Target, a ParE-like toxin domain-containing protein: MSQRSQTLTEGLVAPVNVPEPYRRKAVRQLTLFRCGKNNFTRITANGADYLKIDIGLFWRLLSKNSGKDWELMTHERYSKAIWK

Starting binder, a nanobody (VHH): QWQLVESGGGLVQAGGSLRLSCTASGFTFSIYMMGWYRQTAGNEREWVAFIDPDGGLTYADSVKGRFTISRDNAKNTVYLQMNSLKPEDTAVYYCAAIYGGRGIYQRYWGQGTPVTVSS

This is the structural model for those sequences.
Amino acid sequence: MSQRSQTLTEGLVAPVNVPEPYRRKAVRQLTLFRCGKNNFTRITANGADYLKIDIGLFWRLLSKNSGKDWELMTHERYSKAIWK
Amino acid sequence: QWQLVESGGGLVQAGGSLRLSCTASGFTFSIYMMGWYRQTAGNEREWVAFIDPDGGLTYADSVKGRFTISRDNAKNTVYLQMNSLKPEDTAVYYCAAIYGGRGIYQRYWGQGTPVTVSS
């Protein structure tokens, strides 16, 4: 709760401080995912089964529930989330 | 009330060409991603090509180099130019309009236009 969030599209949350170009790119890539594009990577770590979409070099979309809900985060935060 | 109307489907010999059109009404066409899907009997619809509001293009691997999607925002119309057609391209082709922004996600479907590619 220490960081404010916003809903970019149905099922996608992001920090309010994400620069606008990355918010647009994230929405586009999730829209393509929902349209059937295989633009994701399946991540298995420590028994987890997650989906990831890269948003440039420094941002990631992560789904912990098979693509139903997504969170936009920095690569650094994503790396910590995968190893928890 | 929104509407998507496809046209341009038909019978064509392998190696031939066909141009599909889809005209939209009842929503702000210029802010939607437009796309084409296709469906064969007994299978789920599969995406073929998308074009963003700003012109960004996405193609399925099976159609790259043969199909071209384009849009004319003044006419509220999206096109699919299909060249070098193969029997495997036989399907019902569906226009789709997709919006994902401002906290919402919306997808509209056309009724479909059949395409048959004969050997």
């Amino acid at each position: 709760m220490s960081q404010r969030s916003q809903t970019l599209t149905e099922g996608l949350v992001a920090p309010v401080n994400v620069p606008e170009p990355y918010r647009r790119k994230a929405v586009r890539q999730l829209t393509l995912f929902r349209c059937g594009k295989n633009n994701f990577t399946r991540i298995t770590a420590n028994g987890a089964d997650y989906l990831k979409i890269d948003i440039g070099l420094f941002w990631r979309l992560l789904s912990k529930n098979s693509g139903k809900d997504w969170e936009l985060m920095t690569h650094e935060r994503y790396s910590k989330a995968i190893w928890k | 009330q929104w509407q998507l109307v496809e046209s341009g489907g038909g019978l064509v010999q392998a190696g031939g060409s066909l141009r599909l059109s889809c005209t939209a009404s009842g929503f702000t066409f210029s802010i939607y991603m437009m796309g084409w899907y296709r469906q064969t009997a007994g299978n789920e619809r599969e995406w073929v090509a998308f074009i963003d509001p700003d012109g960004g293009l996405t193609y399925a691997d099976s159609v790259k180099g043969r199909f071209t999607i384009s849009r004319d925002n003044a006419k509220n119309t999206v096109y699919l130019q299909m060249n070098s057609l193969k029997p495997e391209d036989t399907a019902v082709y569906y226009c789709a309009a997709i919006y994902g922004g401002r906290g919402i996600y919306q997808r509209y479907w056309g009724q479909g236009t059949p395409v048959t590619v004969s050997s």

The site on the target comprises a helical surface (E20, R23, R24, V27, R28, T31, L32, R34, C35), strand residues L8 and T9, and loop residues E10, G36 and K37. Numbering is sequential along each chain and follows no antibody scheme. All structures and binding effects here are computed, not measured. Each design is built on and compared with the incumbent, the best so far. Initially this is the starting nanobody, which has no reliable pose on the target.

## Design 1: G101A

What does adding a methyl group to CDR3 with G101A do?

Result: The mutation is predicted to be deleterious. Neither version has a dependable pose, so contacts cannot explain why.

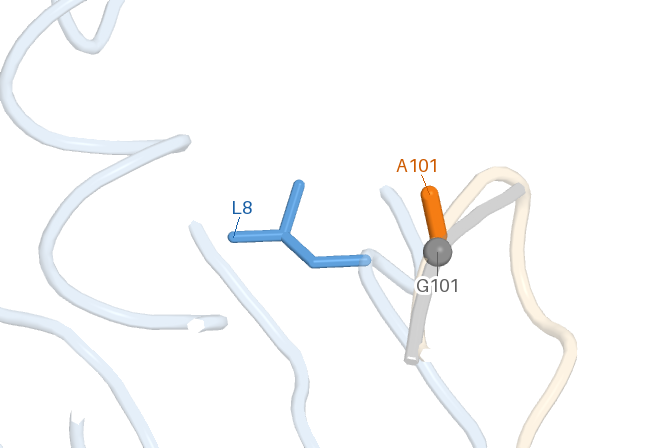
G101A near target L8, with old side chains gray, new ones orange and target residues blue in all close-ups. Here and below, any dashes link polar atoms that lie close in one sampled model; the discussion ignores those that don't recur across predictions.

## Design 2: I98L

Does moving a side-chain branch with I98L, in CDR3, matter?

Result: Predicted affinity is lower. Size and hydrophobicity are conserved, but the placement is too uncertain to suggest a cause.

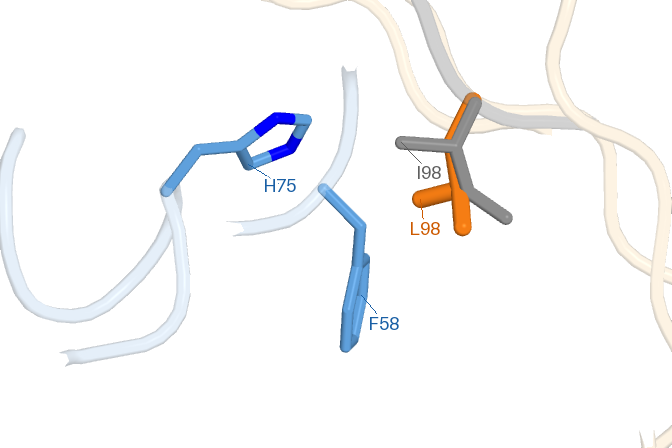
I98L with target F58 and H75, the old binder overlaid on the new pose.

## Design 3: G56A/R107S

How does G56A in CDR2 fare together with R107S in CDR3?

Result: This is a poorer predicted binder. It gives up a flexible glycine and a positive charge, with no trustworthy pose to implicate either.

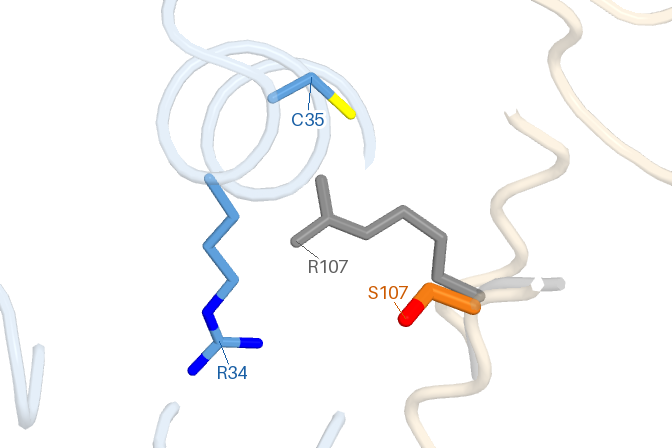
R107S with target R34 and C35.

## Design 4: L57E

What happens when L57E makes a hydrophobic CDR2 position acidic?

Result: The change is computed to be unfavorable. Although the site is rich in arginine, the pose stays unresolved and no partner can be assigned to the glutamate.

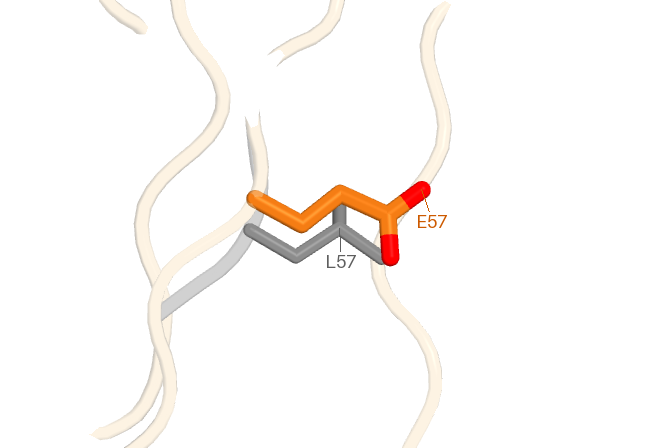
L57E, with no target residue close enough to draw.

## Design 5: M33V

What is the effect of M33V, a shorter, branched side chain in CDR1?

Result: Predicted affinity falls, again without interpretable contacts. The starting nanobody remains the incumbent.

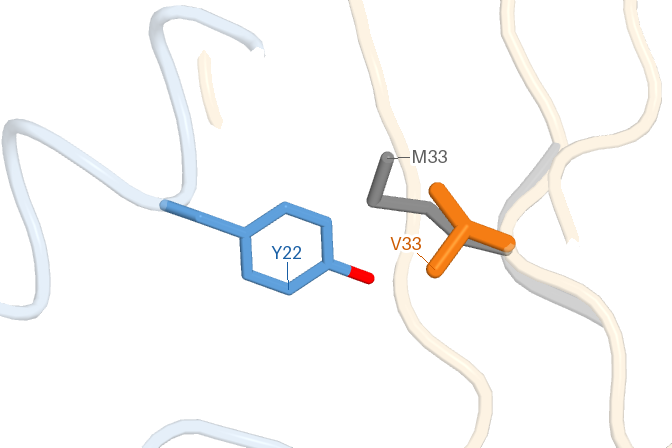
M33V with target Y22, the old binder overlaid on the new pose.

## Design 6: L57P/R102Y

What follows from L57P/R102Y, which puts proline in CDR2 and tyrosine in CDR3?

Result: The pair is predicted to be deleterious. The binder's placement is still uncertain, and the two effects cannot be separated.

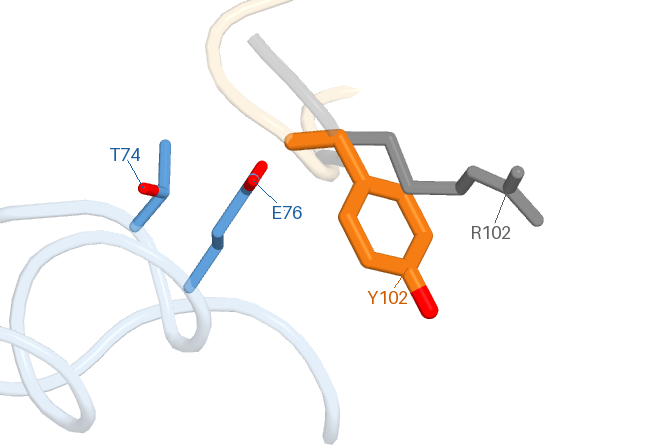
R102Y with target T74 and E76, the old binder overlaid on the new pose.

## Design 7: Y105F

Does removing a hydroxyl from CDR3 with Y105F matter?

Result: Predicted affinity is far higher, and this design becomes the incumbent. A well-defined pose appears, with binder F105 resting against target R34 and C35. The spot probably suits a nonpolar ring, whereas tyrosine's hydroxyl may crowd it or be buried without a partner.

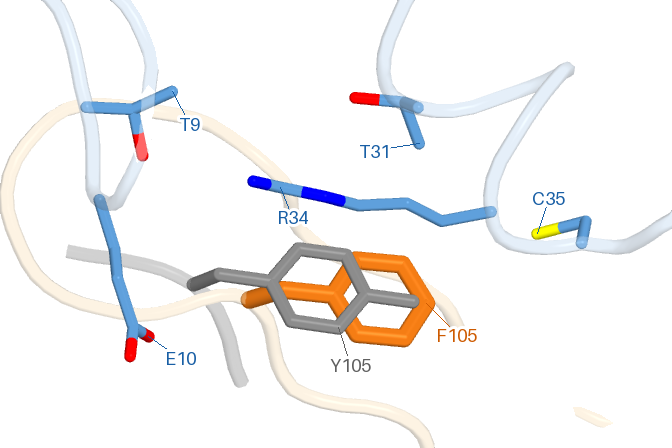
Y105F with target T9, E10, T31, R34 and C35.

## Design 8: T58M

How does CDR2 respond to the longer side chain of T58M?

Result: The mutation is computed to be strongly unfavorable. Binder T58 lies against target K37, and methionine also reaches target L32, while CDR3 gains backbone hydrogen bonds to target L8 and T9. However, framework W47 loses its hydrogen bond to the target G36 backbone and its packing against target K37. Those losses may outweigh the gains.

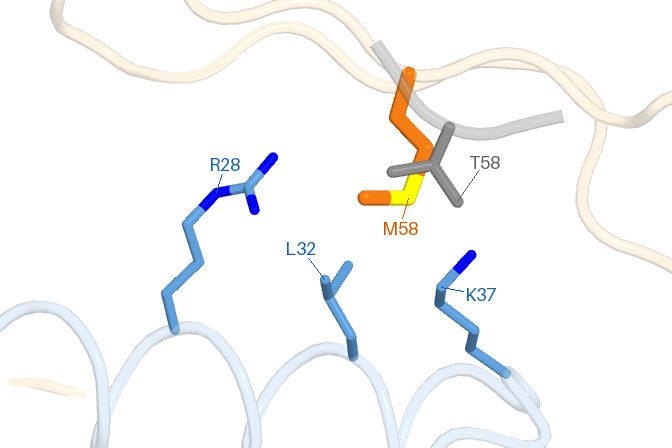
T58M with target R28, L32 and K37.

## Design 9: G101W/R107F

What do two more aromatic residues in CDR3, G101W/R107F, do?

Result: They make a much poorer predicted binder. In the incumbent, the G101 backbone hydrogen-bonds to target T9, and R107 only grazes target R34 and C35. The variant has no reliable pose. Since G101A also fares poorly, position 101 may need glycine's small size or flexibility, though R107F could contribute.

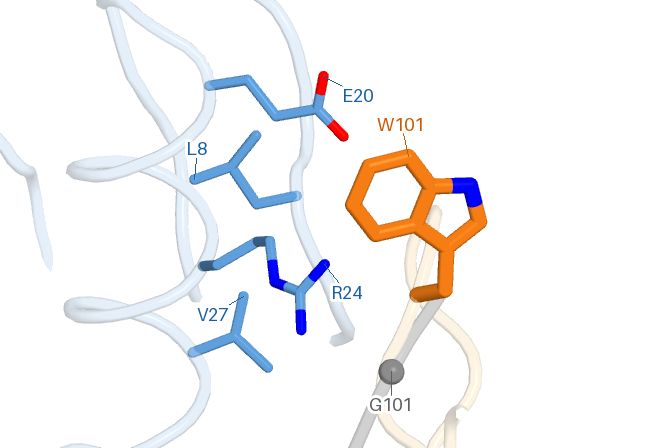
G101W with target L8, E20, R24 and V27.

## Design 10: I98T/F105M

What if I98T/F105M gives CDR3 a polar threonine and a flexible methionine?

Result: Predicted affinity is far lower. Binder I98 and F105 both contact target C35 in the incumbent, with F105 also meeting target R34, but the variant cannot be placed with confidence. Weaker hydrophobic packing at either position is a plausible cause.

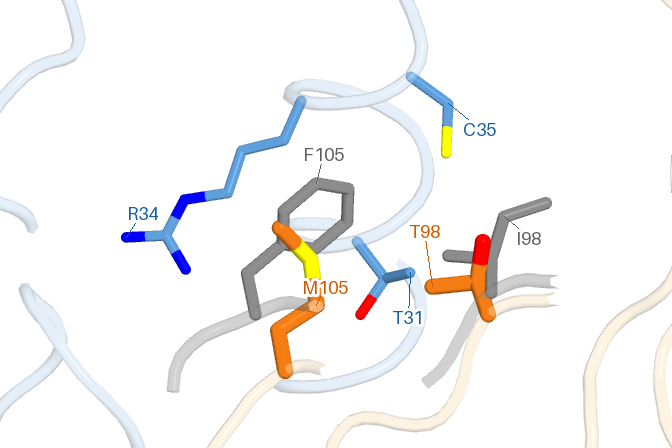
I98T/F105M with target T31, R34 and C35, the variant overlaid on the incumbent's pose.

## Design 11: G100I

How does G100I, replacing a CDR3 glycine with a branched side chain, fare?

Result: It is predicted to be beneficial and joins Y105F in the incumbent. Glycine only brushes target T9, V27 and T31, whereas isoleucine packs against target R28 and T31, probably filling space beside their nonpolar atoms. Binder R102 also gains a hydrogen bond to target Q6 and contact with target L8, though it now sits near the like charge of target R23.

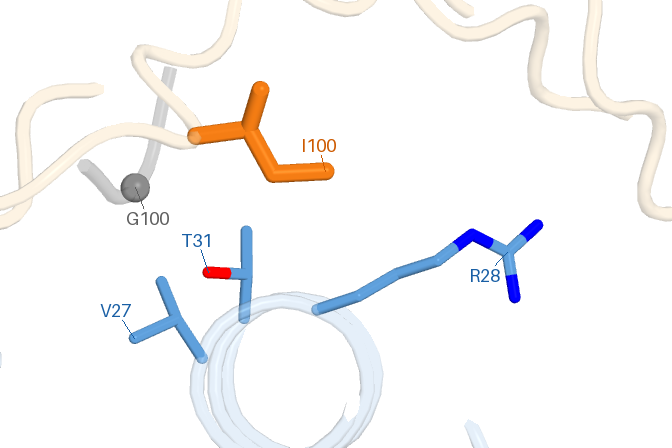
G100I with target V27, R28 and T31.

## Design 12: G103P

What does stiffening CDR3 with G103P do?

Result: This design is a poorer predicted binder. Position 103 keeps its backbone hydrogen bond with target E10 but loses the one to target T9, and binder I100 no longer packs against target R28. Binder R102 moves clear of target R23, apparently without compensating. Proline lacks a backbone NH and may distort the loop.

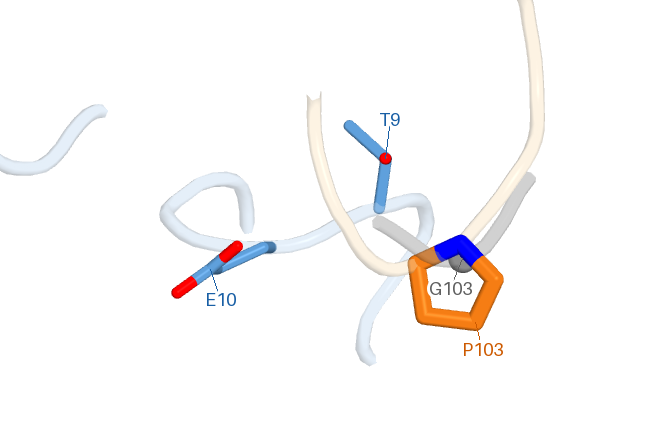
G103P with target T9 and E10.

## Design 13: R102Y/Q106R

What happens when R102Y/Q106R removes one CDR3 arginine and adds another?

Result: Predicted affinity is higher, and both mutations enter the incumbent. Binder R102 hydrogen-bonds to target Q6 and the target T7 backbone, but lies close to positively charged target R23. Tyrosine gives up those bonds, keeps contact with target L8, packs against target R23 and V27, and hydrogen-bonds to target E20. A backbone bond to target T9 shifts from binder G103 to I104, and binder F105 gains contact with target T31.

Added packing and relief of repulsion plausibly help, while position 106 has no consistent target contact before or after. Still, neither mutation is tested alone, and R102Y also appears in the poorer design 6, in a different background.

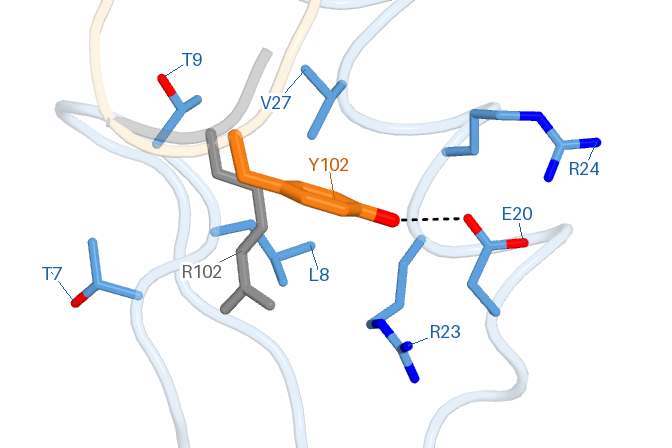
R102Y with target T7, L8, T9, E20, R23, R24 and V27.

## Design 14: M33D

How does CDR1 respond to the negative charge of M33D?

Result: The mutation is predicted to be strongly deleterious. Binder M33 rests on target L32, and with aspartate the pose becomes uncertain. Together with M33V, this suggests that the leucine is best met by a long, nonpolar side chain.

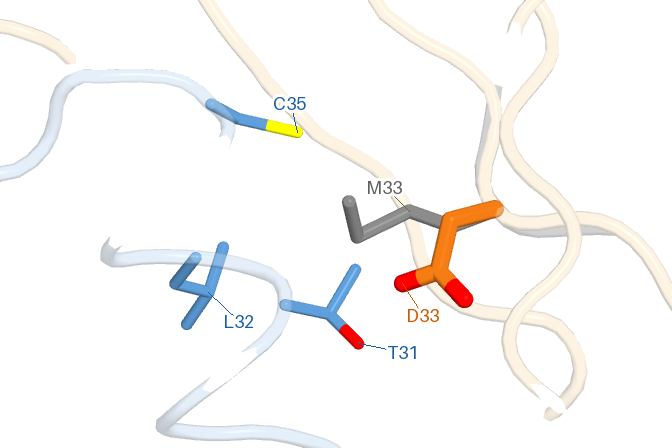
M33D with target T31, L32 and C35, the variant overlaid on the incumbent's pose.

## Design 15: I98P/F105T

What is the effect of proline and threonine in CDR3, through I98P/F105T?

Result: The pair is computed to be highly unfavorable. In the incumbent, I98 covers target C35 and F105 covers target T31 and R34, while the variant lacks a dependable pose. As in design 10, lost hydrophobic packing is a likely reason, and proline may also strain the backbone.

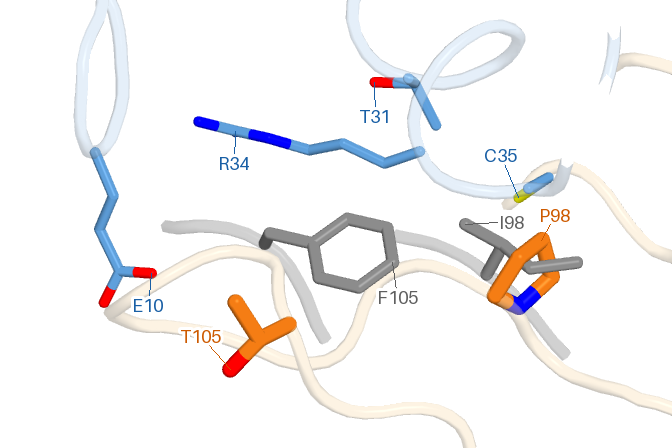
I98P/F105T with target E10, T31, R34 and C35, the variant overlaid on the incumbent's pose.

## Design 16: F50M

What does exchanging a CDR2 ring for a flexible chain, F50M, do?

Result: Predicted affinity drops sharply. Binder F50 spans target L32 and C35, whereas methionine retains only C35. The broad ring appears to provide coverage that hydrophobicity alone does not.

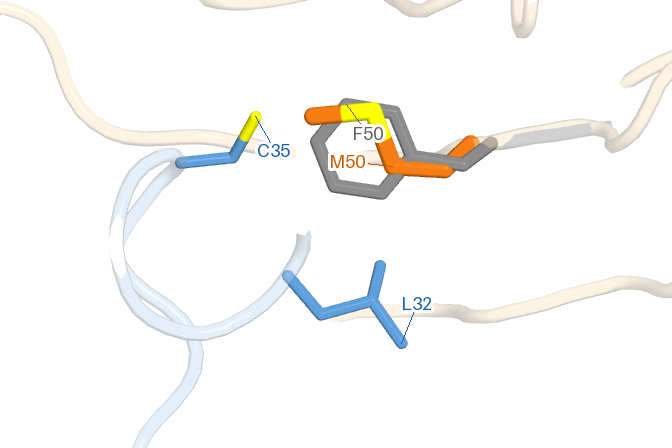
F50M with target L32 and C35.

## What the predictions favor

The best design overall is design 13, a far better predicted binder than the start, carrying G100I/R102Y/Y105F/Q106R: QWQLVESGGGLVQAGGSLRLSCTASGFTFSIYMMGWYRQTAGNEREWVAFIDPDGGLTYADSVKGRFTISRDNAKNTVYLQMNSLKPEDTAVYYCAAIYIGYGIFRRYWGQGTPVTVSS

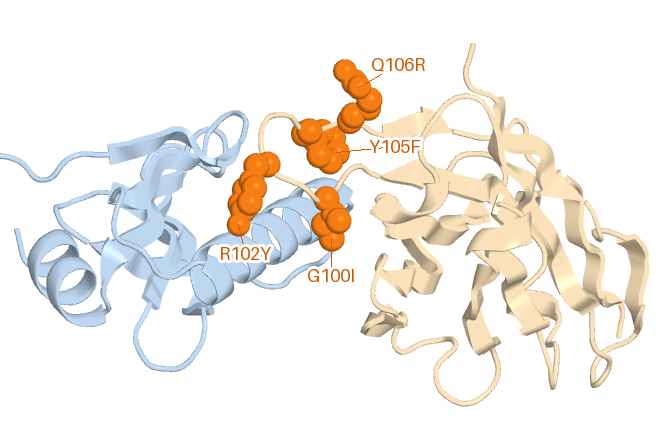
The final complex, with the target pale blue, the binder pale orange and side chains that differ from the start as orange spheres.

The predictions favor well-fitted nonpolar side chains along the target's helical surface. Binder F105 covers target T31 and R34, and binder I100 covers target R28 and T31. Around target L32 and C35, the binder supplies a long M33, an aromatic F50 and a branched I98. Binder Y102 combines packing with a hydrogen bond to target E20, although its benefit is seen only alongside Q106R.

Polar contacts complete the modelled interface. The backbones of binder G103 and I104 bond to the target's L8–E10 stretch, and glycine is preferred at binder positions 101 and 103 among the residues tried. Framework Y37 and W47 bond to the target backbone at C35 and G36, respectively, and binder D52 forms a salt bridge with target R28, though these three are never mutated. The compact binder T58 sits with W47 against target K37.

On the binder, the predictions argue against tyrosine at 105, shorter or charged residues at 33, methionine at 50 or 58, proline at 103, and giving up I98 and F105 together.